Antibody Fv mutants against an SRPBCC family protein

The binder covers a surface made of one helix face and the neighboring loops and strands of an SRPBCC family protein from Pseudomonadota. The helix presents a tryptophan among charged and small residues, and the loops add an arginine and an aspartate. Structures and outcomes are all computed rather than measured, with each mutation's effect inferred from the predicted interface.

Target sequence: MTEVIASGIIDADPETVWAGLRDFSGPARWVRNIATSEIEGNQAGDQVSAIRRLVFDNGNELRERLIALSDHDRYFRYAVLPTEKLPISDYNGKVQVIPVVEGNRSLVHWCGNFSVSEAEQDEVCAWVRGIYQRDIEDMQAYFARS

Starting Fv: VH: EVQLVESGGGLIQPGGSLRLSCVVSGFTISKYGMSWIRQAPGKGLEWVSVIYVADKIYYADSVKGRFTISRDSSQNTLYLQMNSLRAEDTAVYYCARIDNSEAAWGQGTLVTVSS VL: DIQMTQSPSPLSASVGDRVTITCQASQDIYGYFNWYQQKPGKAPKLLIHDTFMKLAGVPSRFSGSGSGTDFTFTISSLQPEDIATYYCQQIYDDPGTFGGGTKVEIK

Folding the sequences together gives this model.
């Protein structure tokens, strides 16, 4: 199991940021290269076990399951459903919004755990960290003007 | 078969305007990110602009304010409106689909900006 | 804008040689990185996306690696049909800047 972590400060209060991030169907609103993000079936976007279907601008798709959500601690956990499209397996992620009292801002903390071959580990981990970092930058741009 | 066909290039004087078109077939243009890339004669590739499916649009600094990317989903066509053209805009202009397949680029259309 | 420095600019090699092309980014781009091949008079062709992910039909002799700011493209055994200009591109930020290109020739 390999772990990757990224974090960034968003110039918005934690309640505003969490209200957006707790919607599991929400990523297309801020991530520039996600074309659509929808919950499969009739489940709500904050319902544990809901599956989101992500379609990217390059035509690729991922399905992700919401595993846990805590409004008290402002985090959610999710898993990527098995796919041959990624160089990783057994992926579980956690996104958390942590208050930054000075300036009433938010720290977004994103970690993922997964399996990858030793031969590819360094490159794949950098690639995953880059996804987190770029998506956090998109969150910064989106939420800072709410 | 995925095909992308650029047109609208030609000879134009500095300060002029041209509109490039890229008609696509084999896919629905509104489902993919689309971009323009250019290549001056004998030179390397230069990224020009991108339009994402959610209509987020970005430009290279060298063309910002003068060029406008757009698309018409009903005609399956990508556009590049080029205004206030300069000699350094002389290039072959390619349209490209954002994807992971080898058939994602058009063959290009030549724009020449010269007195 | 993120600058991409590609080397060598021209490269001459013999059939069967191992060929290595490098690109250096002006900042960390986290492996958001592509390699293209362009033959004379043709549009560029994507070979490798996201540093190491080869497209279907790309010969096994082609490979990509790297992370952070330093990336390499390797042809393990140069073939005559590999004569082309090769470009790197970062895709981390917009604009998605290209390297200056490497023209590969058979000597």
């Amino acid at each position: 199991m390999t772990e990757v972590i990224a974090s960034g400060i968003i110039d918005a209060d934690p309640e505003t940021v969490w209200a957006g991030l707790r919607d599991f169907s929400g990523p297309a609103r801020w991530v520039r290269n996600i074309a659509t993000s929808e919950i499969e079936g009739n489940q709500a976007g904050d319902q544990v076990s809901a599956i989101r279907r992500l379609v990217f601008d390059n035509g690729n798709e991922l399905r992700e399951r919401l595993i846990a959500l805590s409004d008290h601690d402002r985090y959610f956990r999710y898993a990527v459903l098995p796919t041959e499209k990624l160089p990783i397996s057994d992926y579980n992620g956690k996104v958390q919004v942590i208050p930054v009292v000075e300036g009433n801002r938010s720290l977004v903390h994103w970690c993922g755990n997964f399996s990858v071959s030793e031969a590819e580990q360094d490159e794949v981990c950098a690639w995953v960290r880059g996804i987190y970092q770029r998506d956090i930058e998109d969150m910064q741009a989106y939420f800072a003007r709410s | 078969e995925v095909q992308l066909v650029e047109s609208g290039g030609g000879l134009i004087q500095p300060g002029g305007s041209l509109r490039l078109s890229c008609v696509v077939s084999g896919f629905t243009i509104s489902k993919y990110g689309m971009s323009w890339i250019r290549q001056a004669p004998g030179k390397g590739l230069e990224w020009v602009s991108v339009i994402y499916v959610a209509d987020k649009i970005y430009y290279a600094d060298s063309v910002k304010g003068r060029f406008t990317i757009s698309r018409d989903s009903s005609q399956n066509t990508l556009y590049l409106q080029m205004n206030s053209l300069r000699a350094e805009d002389t290039a072959v202009y390619y349209c490209a689909r954002i994807d992971n397949s080898e058939a994602a680029w058009g063959q290009g259309t030549l724009v020449t900006v010269s007195s | 804008d993120i600058q991409m420095t590609q080397s060598p600019s021209p490269l001459s090699a013999s059939v069967g040689d191992r060929v290595t092309i490098t690109c250096q980014a002006s900042q960390d781009i986290y492996g958001y990185f592509n390699w293209y091949q362009q033959k004379p008079g043709k549009a560029p062709k994507l070979l490798i996306h996201d540093t190491f992910m080869k497209l279907a039909g790309v010969p096994s002799r082609f490979s990509g690696s790297g992370s952070g700011t330093d990336f390499t493209f390797t042809i393990s055994s140069l073939q005559p049909e590999d004569i082309a200009t090769y470009y790197c591109q970062q895709i981390y930020d917009d604009p998605g800047t290209f390297g200056g290109g490497t023209k590969v020739e058979i000597k």

Binder residues carry H: for the heavy chain or L: for the light chain, and residues without a prefix belong to the target. Numbering runs sequentially along each chain and follows no antibody scheme.

In the starting model, the heavy chain sits mainly on the loop around Asp57. The light chain lies along the helix from Glu123 to Glu137 and also forms salt bridges with Arg32. Each mutant is made from, and compared with, the best design so far, called the baseline.

Mutant 1. Against the baseline, H:p.Gly33Ile loses heavily on predicted binding. H:Gly33, in CDR-H1, makes a backbone-to-backbone hydrogen bond with Asp57. The mutant cannot be placed reliably on the target, so its contacts are unknown. A β-branched side chain plausibly has no room where two backbones approach this closely. The starting design remains the baseline.

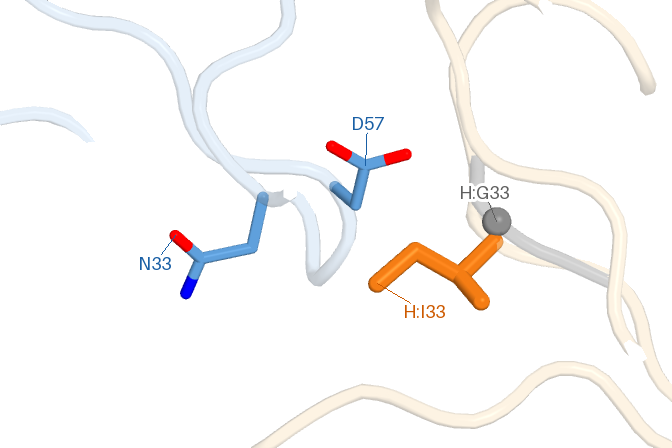
H:p.Gly33Ile is laid onto the earlier design's pose near Asn33 and Asp57, with the old side chain gray, the new one orange and target residues blue. Dashes in these pictures mark polar contacts in a single prediction; the description keeps to bonds found in a majority of the models.

Mutant 2. H:p.Gly33Arg is likely a setback. The arginine only grazes Asp57, despite their opposite charges. The backbone hydrogen bond at this position disappears, as does the one from H:Val53 to Asp57. Together with the isoleucine result, this suggests that bulk here disturbs the fit against the loop. Glycine stays.

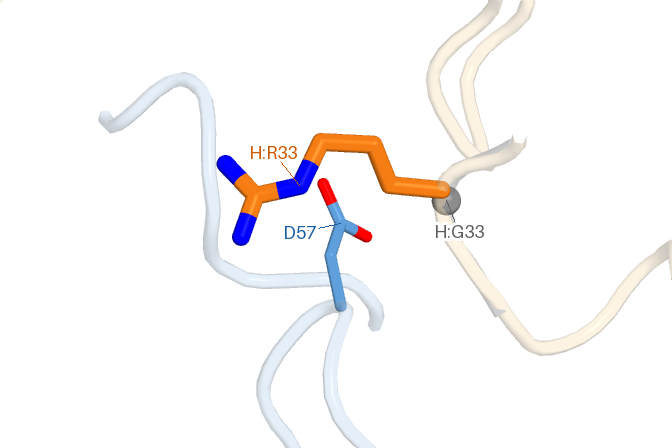
H:p.Gly33Arg is shown beside Asp57.

Mutant 3. H:p.Tyr32Phe + H:p.Lys56Arg is predicted to be binding-neutral. In CDR-H1, H:Phe32 rests against Asn58 and Gly59 just as the tyrosine does. In CDR-H2, H:Arg56 keeps the lysine's contact with Arg32 and adds hydrogen bonds to the backbone of Ala28, Arg29, Val31 and Arg32. These bring the pair no net benefit, perhaps because they merely replace bonds to water. Neither mutation is kept.

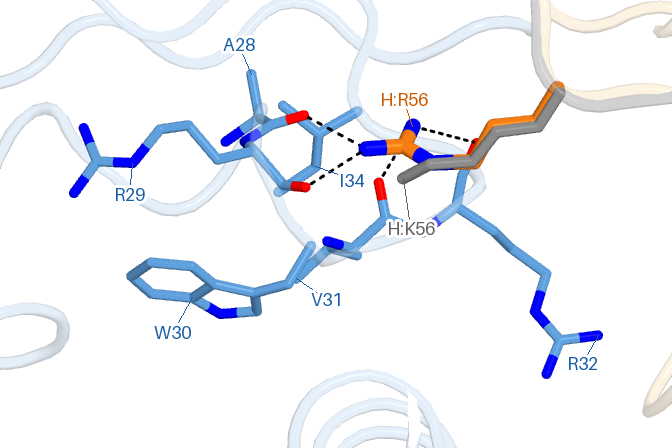
H:p.Lys56Arg is shown with the target stretch from Ala28 to Arg32 and with Ile34.

Mutant 4. With L:p.Asp50Phe, the binder is predicted to outperform the baseline. This CDR-L2 position lies against Trp127 of the helix both before and after the change. A phenyl ring probably suits the broad, mostly nonpolar indole better than a carboxylate, which is costly to shield from water. The gain comes even though L:Met53 leaves Pro87 and the backbone hydrogen bonds from L:Gly66 to Glu123 and from L:Ile91 to Arg134 are lost. This mutant becomes the baseline.

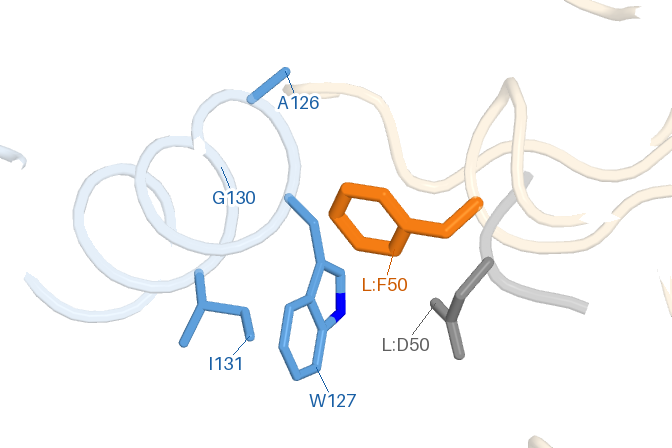
L:p.Asp50Phe is shown with Ala126, Trp127, Gly130 and Ile131.

Mutant 5. Note on H:p.Tyr52Val + L:p.Phe50Asn: predicted binding goes down sharply. H:Val52, in CDR-H2, still touches Asp57 as the tyrosine does, but L:Asn50 hardly reaches Trp127. New contacts of H:Ala54 with Ala35 and L:Met53 with Pro87 do not compensate. Uncovering the tryptophan is a plausible cost, although two rings are removed together and their shares cannot be separated. The baseline is unchanged.

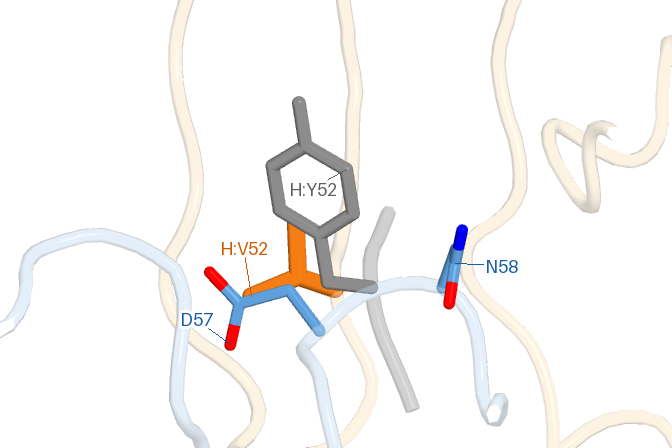
H:p.Tyr52Val is shown beside Asp57 and Asn58.

Mutant 6. Against the baseline, L:p.Tyr30Ala + L:p.Asp93Ile is expected to lose on binding by a wide margin. L:Tyr30, in CDR-L1, lies across Gly130, Gln133, Arg134 and Glu137 and hydrogen-bonds to that glutamate. L:Asp93, in CDR-L3, only brushes Arg32 in this baseline. The mutant has no dependable modelled placement. The tyrosine's broad contact makes its removal the likelier cause, but neither mutation is tested alone. Both are dropped.

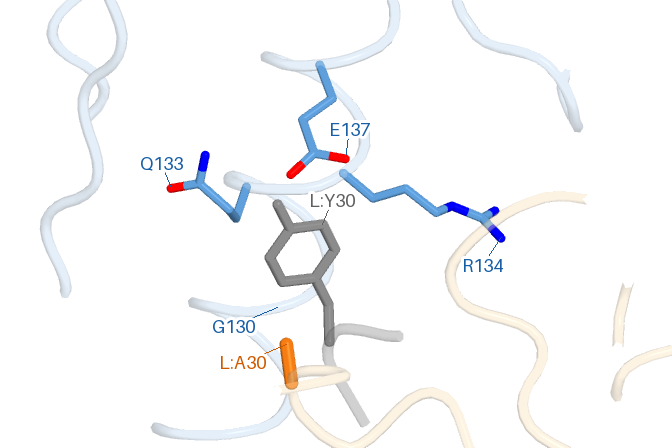
L:p.Tyr30Ala is shown with Gly130, Gln133, Arg134 and Glu137.

Mutant 7. H:p.Tyr52Phe is likely a large setback. The baseline tyrosine rests on Asp57, while the phenylalanine touches Arg32 and Asn33 as well, so the contacts do not explain the loss. The tyrosine does hydrogen-bond to Arg134 in the starting model, but that bond is already absent from the current baseline. This mutant is set aside.

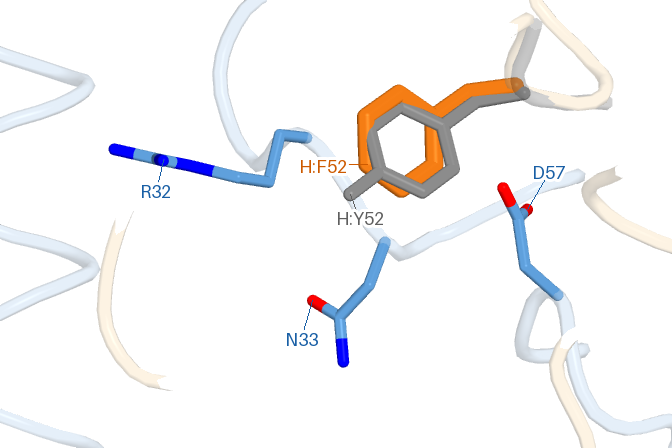
H:p.Tyr52Phe is shown near Arg32, Asn33 and Asp57, with the old binder laid onto the new pose.

Mutant 8. H:p.Tyr52Phe + L:p.Tyr92Lys is a gain for predicted binding. H:Phe52 keeps the contact with Asp57. In CDR-L3, L:Lys92 preserves the tyrosine's backbone hydrogen bonds to Arg32 and Arg134 and its packing against Arg134, while the hydrogen bond to Glu137 becomes a salt bridge. Only the lysine distinguishes this design from mutant 7, so it accounts for the turnaround, probably because pairing with Glu137 outweighs the nearby positive charge of Arg32. Its effect alongside H:Tyr52 is untested. Both mutations enter the baseline.

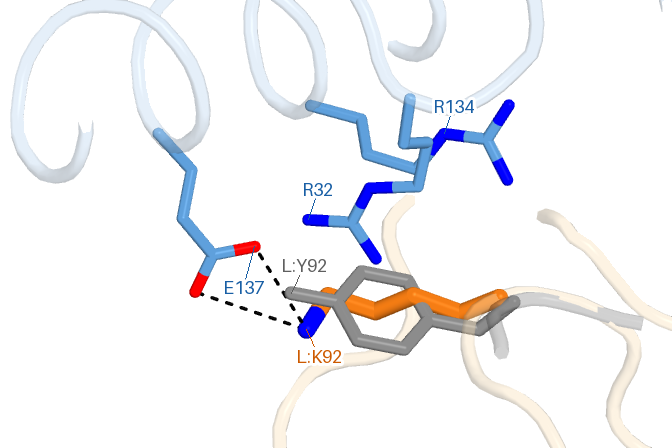
L:p.Tyr92Lys is shown with Arg32, Arg134 and Glu137.

Mutant 9. With L:p.Met53Phe, the modelled binder outperforms the baseline. In CDR-L2, the methionine touches only Trp127, whereas the phenylalanine spreads over Glu123, Val124 and Trp127. The broad, rigid ring appears to extend the nonpolar cover that L:Phe50 gives this part of the helix. The backbone hydrogen bond between H:Gly33 and Asp57 is lost without cancelling the gain. The mutation is carried forward.

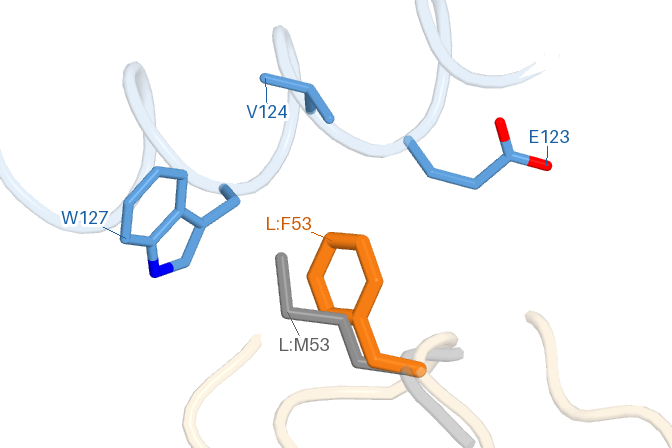
L:p.Met53Phe is shown with Glu123, Val124 and Trp127.

Mutant 10. Note on L:p.Phe53Gly: computed binding drops steeply. Glycine gives up the ring's contacts with Glu123, Val124 and Trp127 and makes no lasting ones of its own, and the binder shifts on the target. H:Val53 loses its backbone hydrogen bond with Asp57, and H:Lys56 loses both its salt bridge with Asp57 and its bond to the Arg32 backbone. New contacts of H:Tyr32 with Asn58, H:Val53 with Ala35 and L:Tyr32 with Gly130 do not make up for this. The ring seems to help seat the whole Fv, and it is retained.

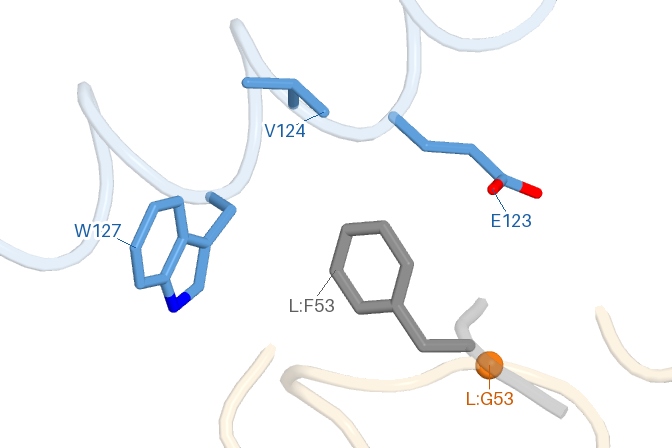
L:p.Phe53Gly is shown with Glu123, Val124 and Trp127.

Mutant 11. Against the baseline, L:p.Phe52Ile loses on predicted binding. The CDR-L2 phenylalanine lies against Glu123 and Ala126, but isoleucine reaches only Glu123. L:Tyr30 gains packing against Glu137, evidently too little to compensate. Both side chains are nonpolar, so the ring's reach and flat shape probably make the difference. L:Phe52 stays.

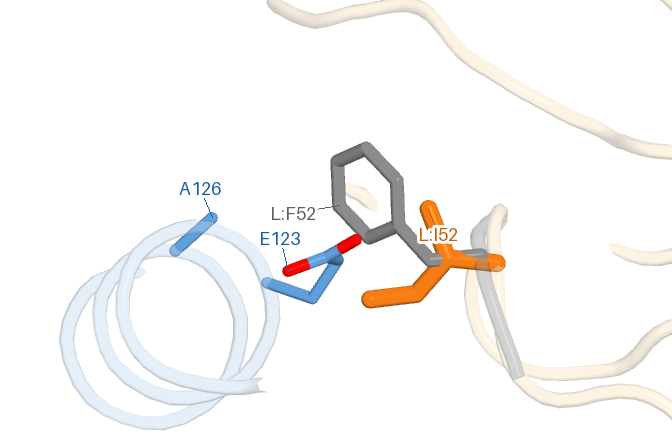
L:p.Phe52Ile is shown beside Glu123 and Ala126.

Mutant 12. H:p.Val53Ile is likely a wash. This CDR-H2 residue keeps its backbone hydrogen bond with Asp57 and its packing against Asp57 and Gly59, and the longer side chain also reaches Ala35. The main-chain bond, which either residue can supply, may matter more than the added carbon. The baseline keeps valine.

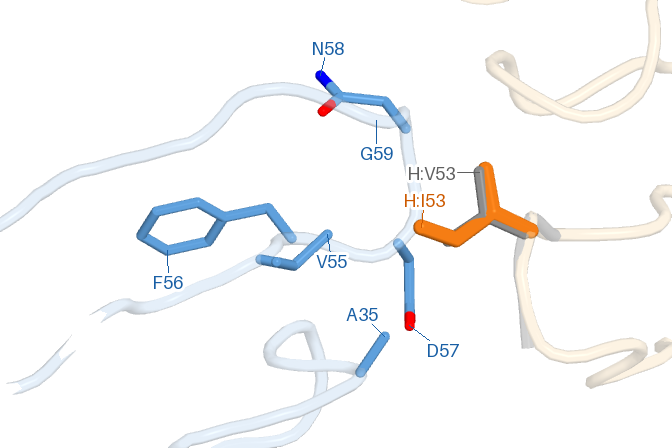
H:p.Val53Ile is shown with Ala35 and the target stretch from Val55 to Gly59.

Mutant 13. L:p.Tyr32Glu + L:p.Phe50Leu is a large loss for modelled binding. In CDR-L1, L:Glu32 replaces the tyrosine's packing against Arg134 with a salt bridge, while L:Leu50 still touches Trp127. The neighboring contacts rearrange: L:Phe52 trades Ala126 for Val124, and L:Phe53 trades Glu123 and Val124 for Pro87. Either mutation could be responsible, and the new charge pair does not rescue the combination. Neither is kept.

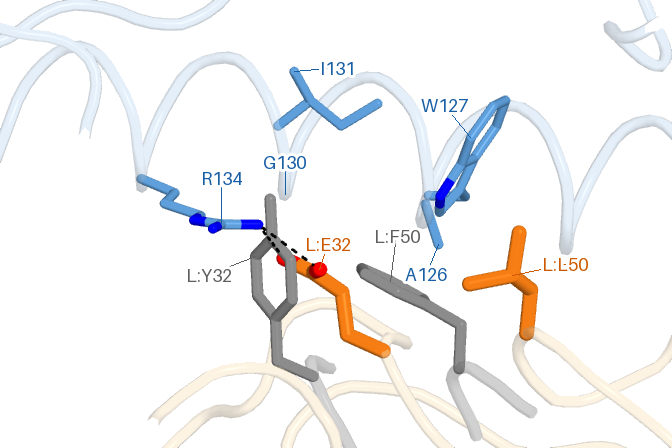
L:p.Tyr32Glu + L:p.Phe50Leu is shown with Ala126, Trp127, Gly130, Ile131 and Arg134.

Mutant 14. With L:p.Asp93Glu, the binder is expected to perform like the baseline. The CDR-L3 aspartate forms a salt bridge with Arg32 in the current baseline, whereas the longer glutamate only skims that arginine. This suggests that the bridge contributes little, or that a negative charge nearby is enough. Aspartate stays.

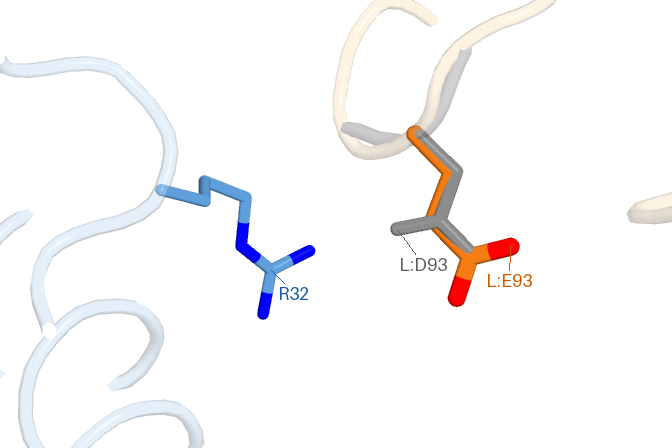
L:p.Asp93Glu is shown beside Arg32.

Mutant 15. Note on L:p.Tyr32Leu: predicted binding falls far below the baseline. The tyrosine lies against Arg134, and the leucine mutant yields no trustworthy arrangement from which to read contacts. An aromatic face can pair with an arginine through stacking and cation–π attraction, which an aliphatic side chain cannot reproduce, and that may be what is missing. The mutation is discarded.

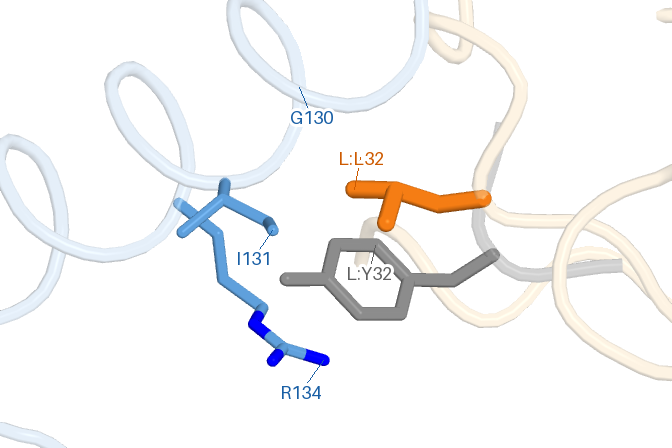
L:p.Tyr32Leu is shown with Gly130, Ile131 and Arg134.

Mutant 16. Against the baseline, L:p.Tyr32Arg loses heavily on computed binding. L:Arg32 packs against Arg134 as the tyrosine does, but brings two positive charges together. Repulsion is unlikely to be the whole explanation, since leucine and glutamate (the latter in a double mutant) also fare very poorly here. What all three share is the loss of the phenol ring. Tyrosine stays.

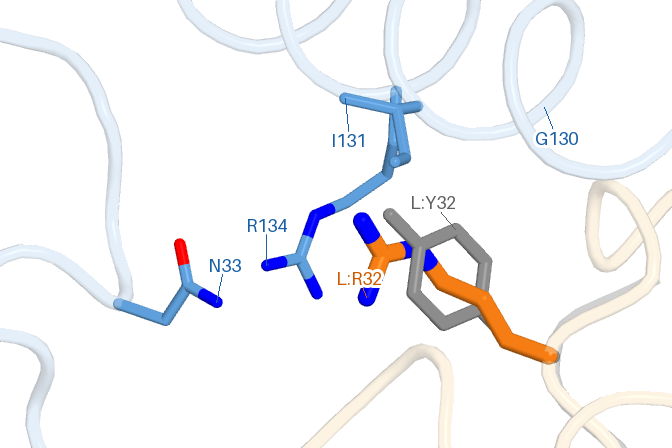
L:p.Tyr32Arg is shown with Asn33, Gly130, Ile131 and Arg134.

The best design overall is mutant 9, which carries H:p.Tyr52Phe + L:p.Asp50Phe + L:p.Met53Phe + L:p.Tyr92Lys. Its interface is modelled with confidence, and its predicted binding is far better than that of the starting Fv.

Final Fv: VH: EVQLVESGGGLIQPGGSLRLSCVVSGFTISKYGMSWIRQAPGKGLEWVSVIFVADKIYYADSVKGRFTISRDSSQNTLYLQMNSLRAEDTAVYYCARIDNSEAAWGQGTLVTVSS VL: DIQMTQSPSPLSASVGDRVTITCQASQDIYGYFNWYQQKPGKAPKLLIHFTFFKLAGVPSRFSGSGSGTDFTFTISSLQPEDIATYYCQQIKDDPGTFGGGTKVEIK

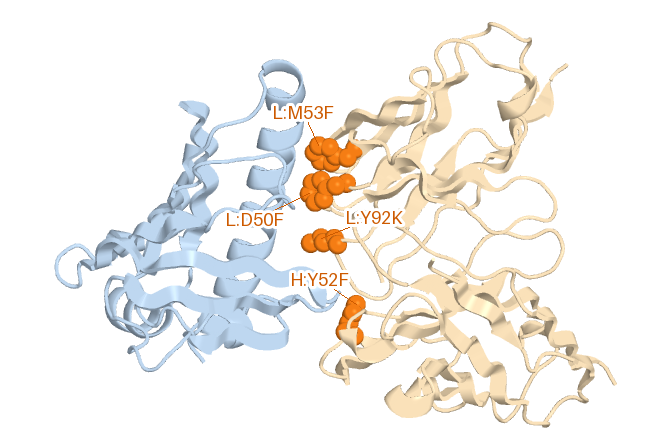
The whole final complex is shown with the target pale blue, the binder pale orange and the side chains that differ from the start as orange spheres.

Against this target, the predictions favor a binder that lines the helix with aromatic side chains. L:Phe50 and L:Phe53 cover Trp127, L:Phe52 spans Glu123 and Ala126, and L:Tyr32 meets Arg134. L:Tyr30 extends the contact to Glu137, although the evidence for it comes from a double mutant. A positive charge near Glu137, supplied by L:Lys92, is also favored, at least alongside H:Phe52.

At the Asp57 loop, the models favor a close fit, with no added bulk at H:Gly33, a backbone hydrogen bond from H:Val53 or an isoleucine in its place, and a basic side chain such as H:Lys56 near Asp57 and the Arg32 backbone. They disfavor replacing the helix-facing rings with small, aliphatic or charged residues, and removing the H:Tyr52 hydroxyl without L:Lys92 present. Extra hydrogen bonds or salt bridges do not reliably raise predicted binding, and the most consistent gains come from aromatic packing around Trp127.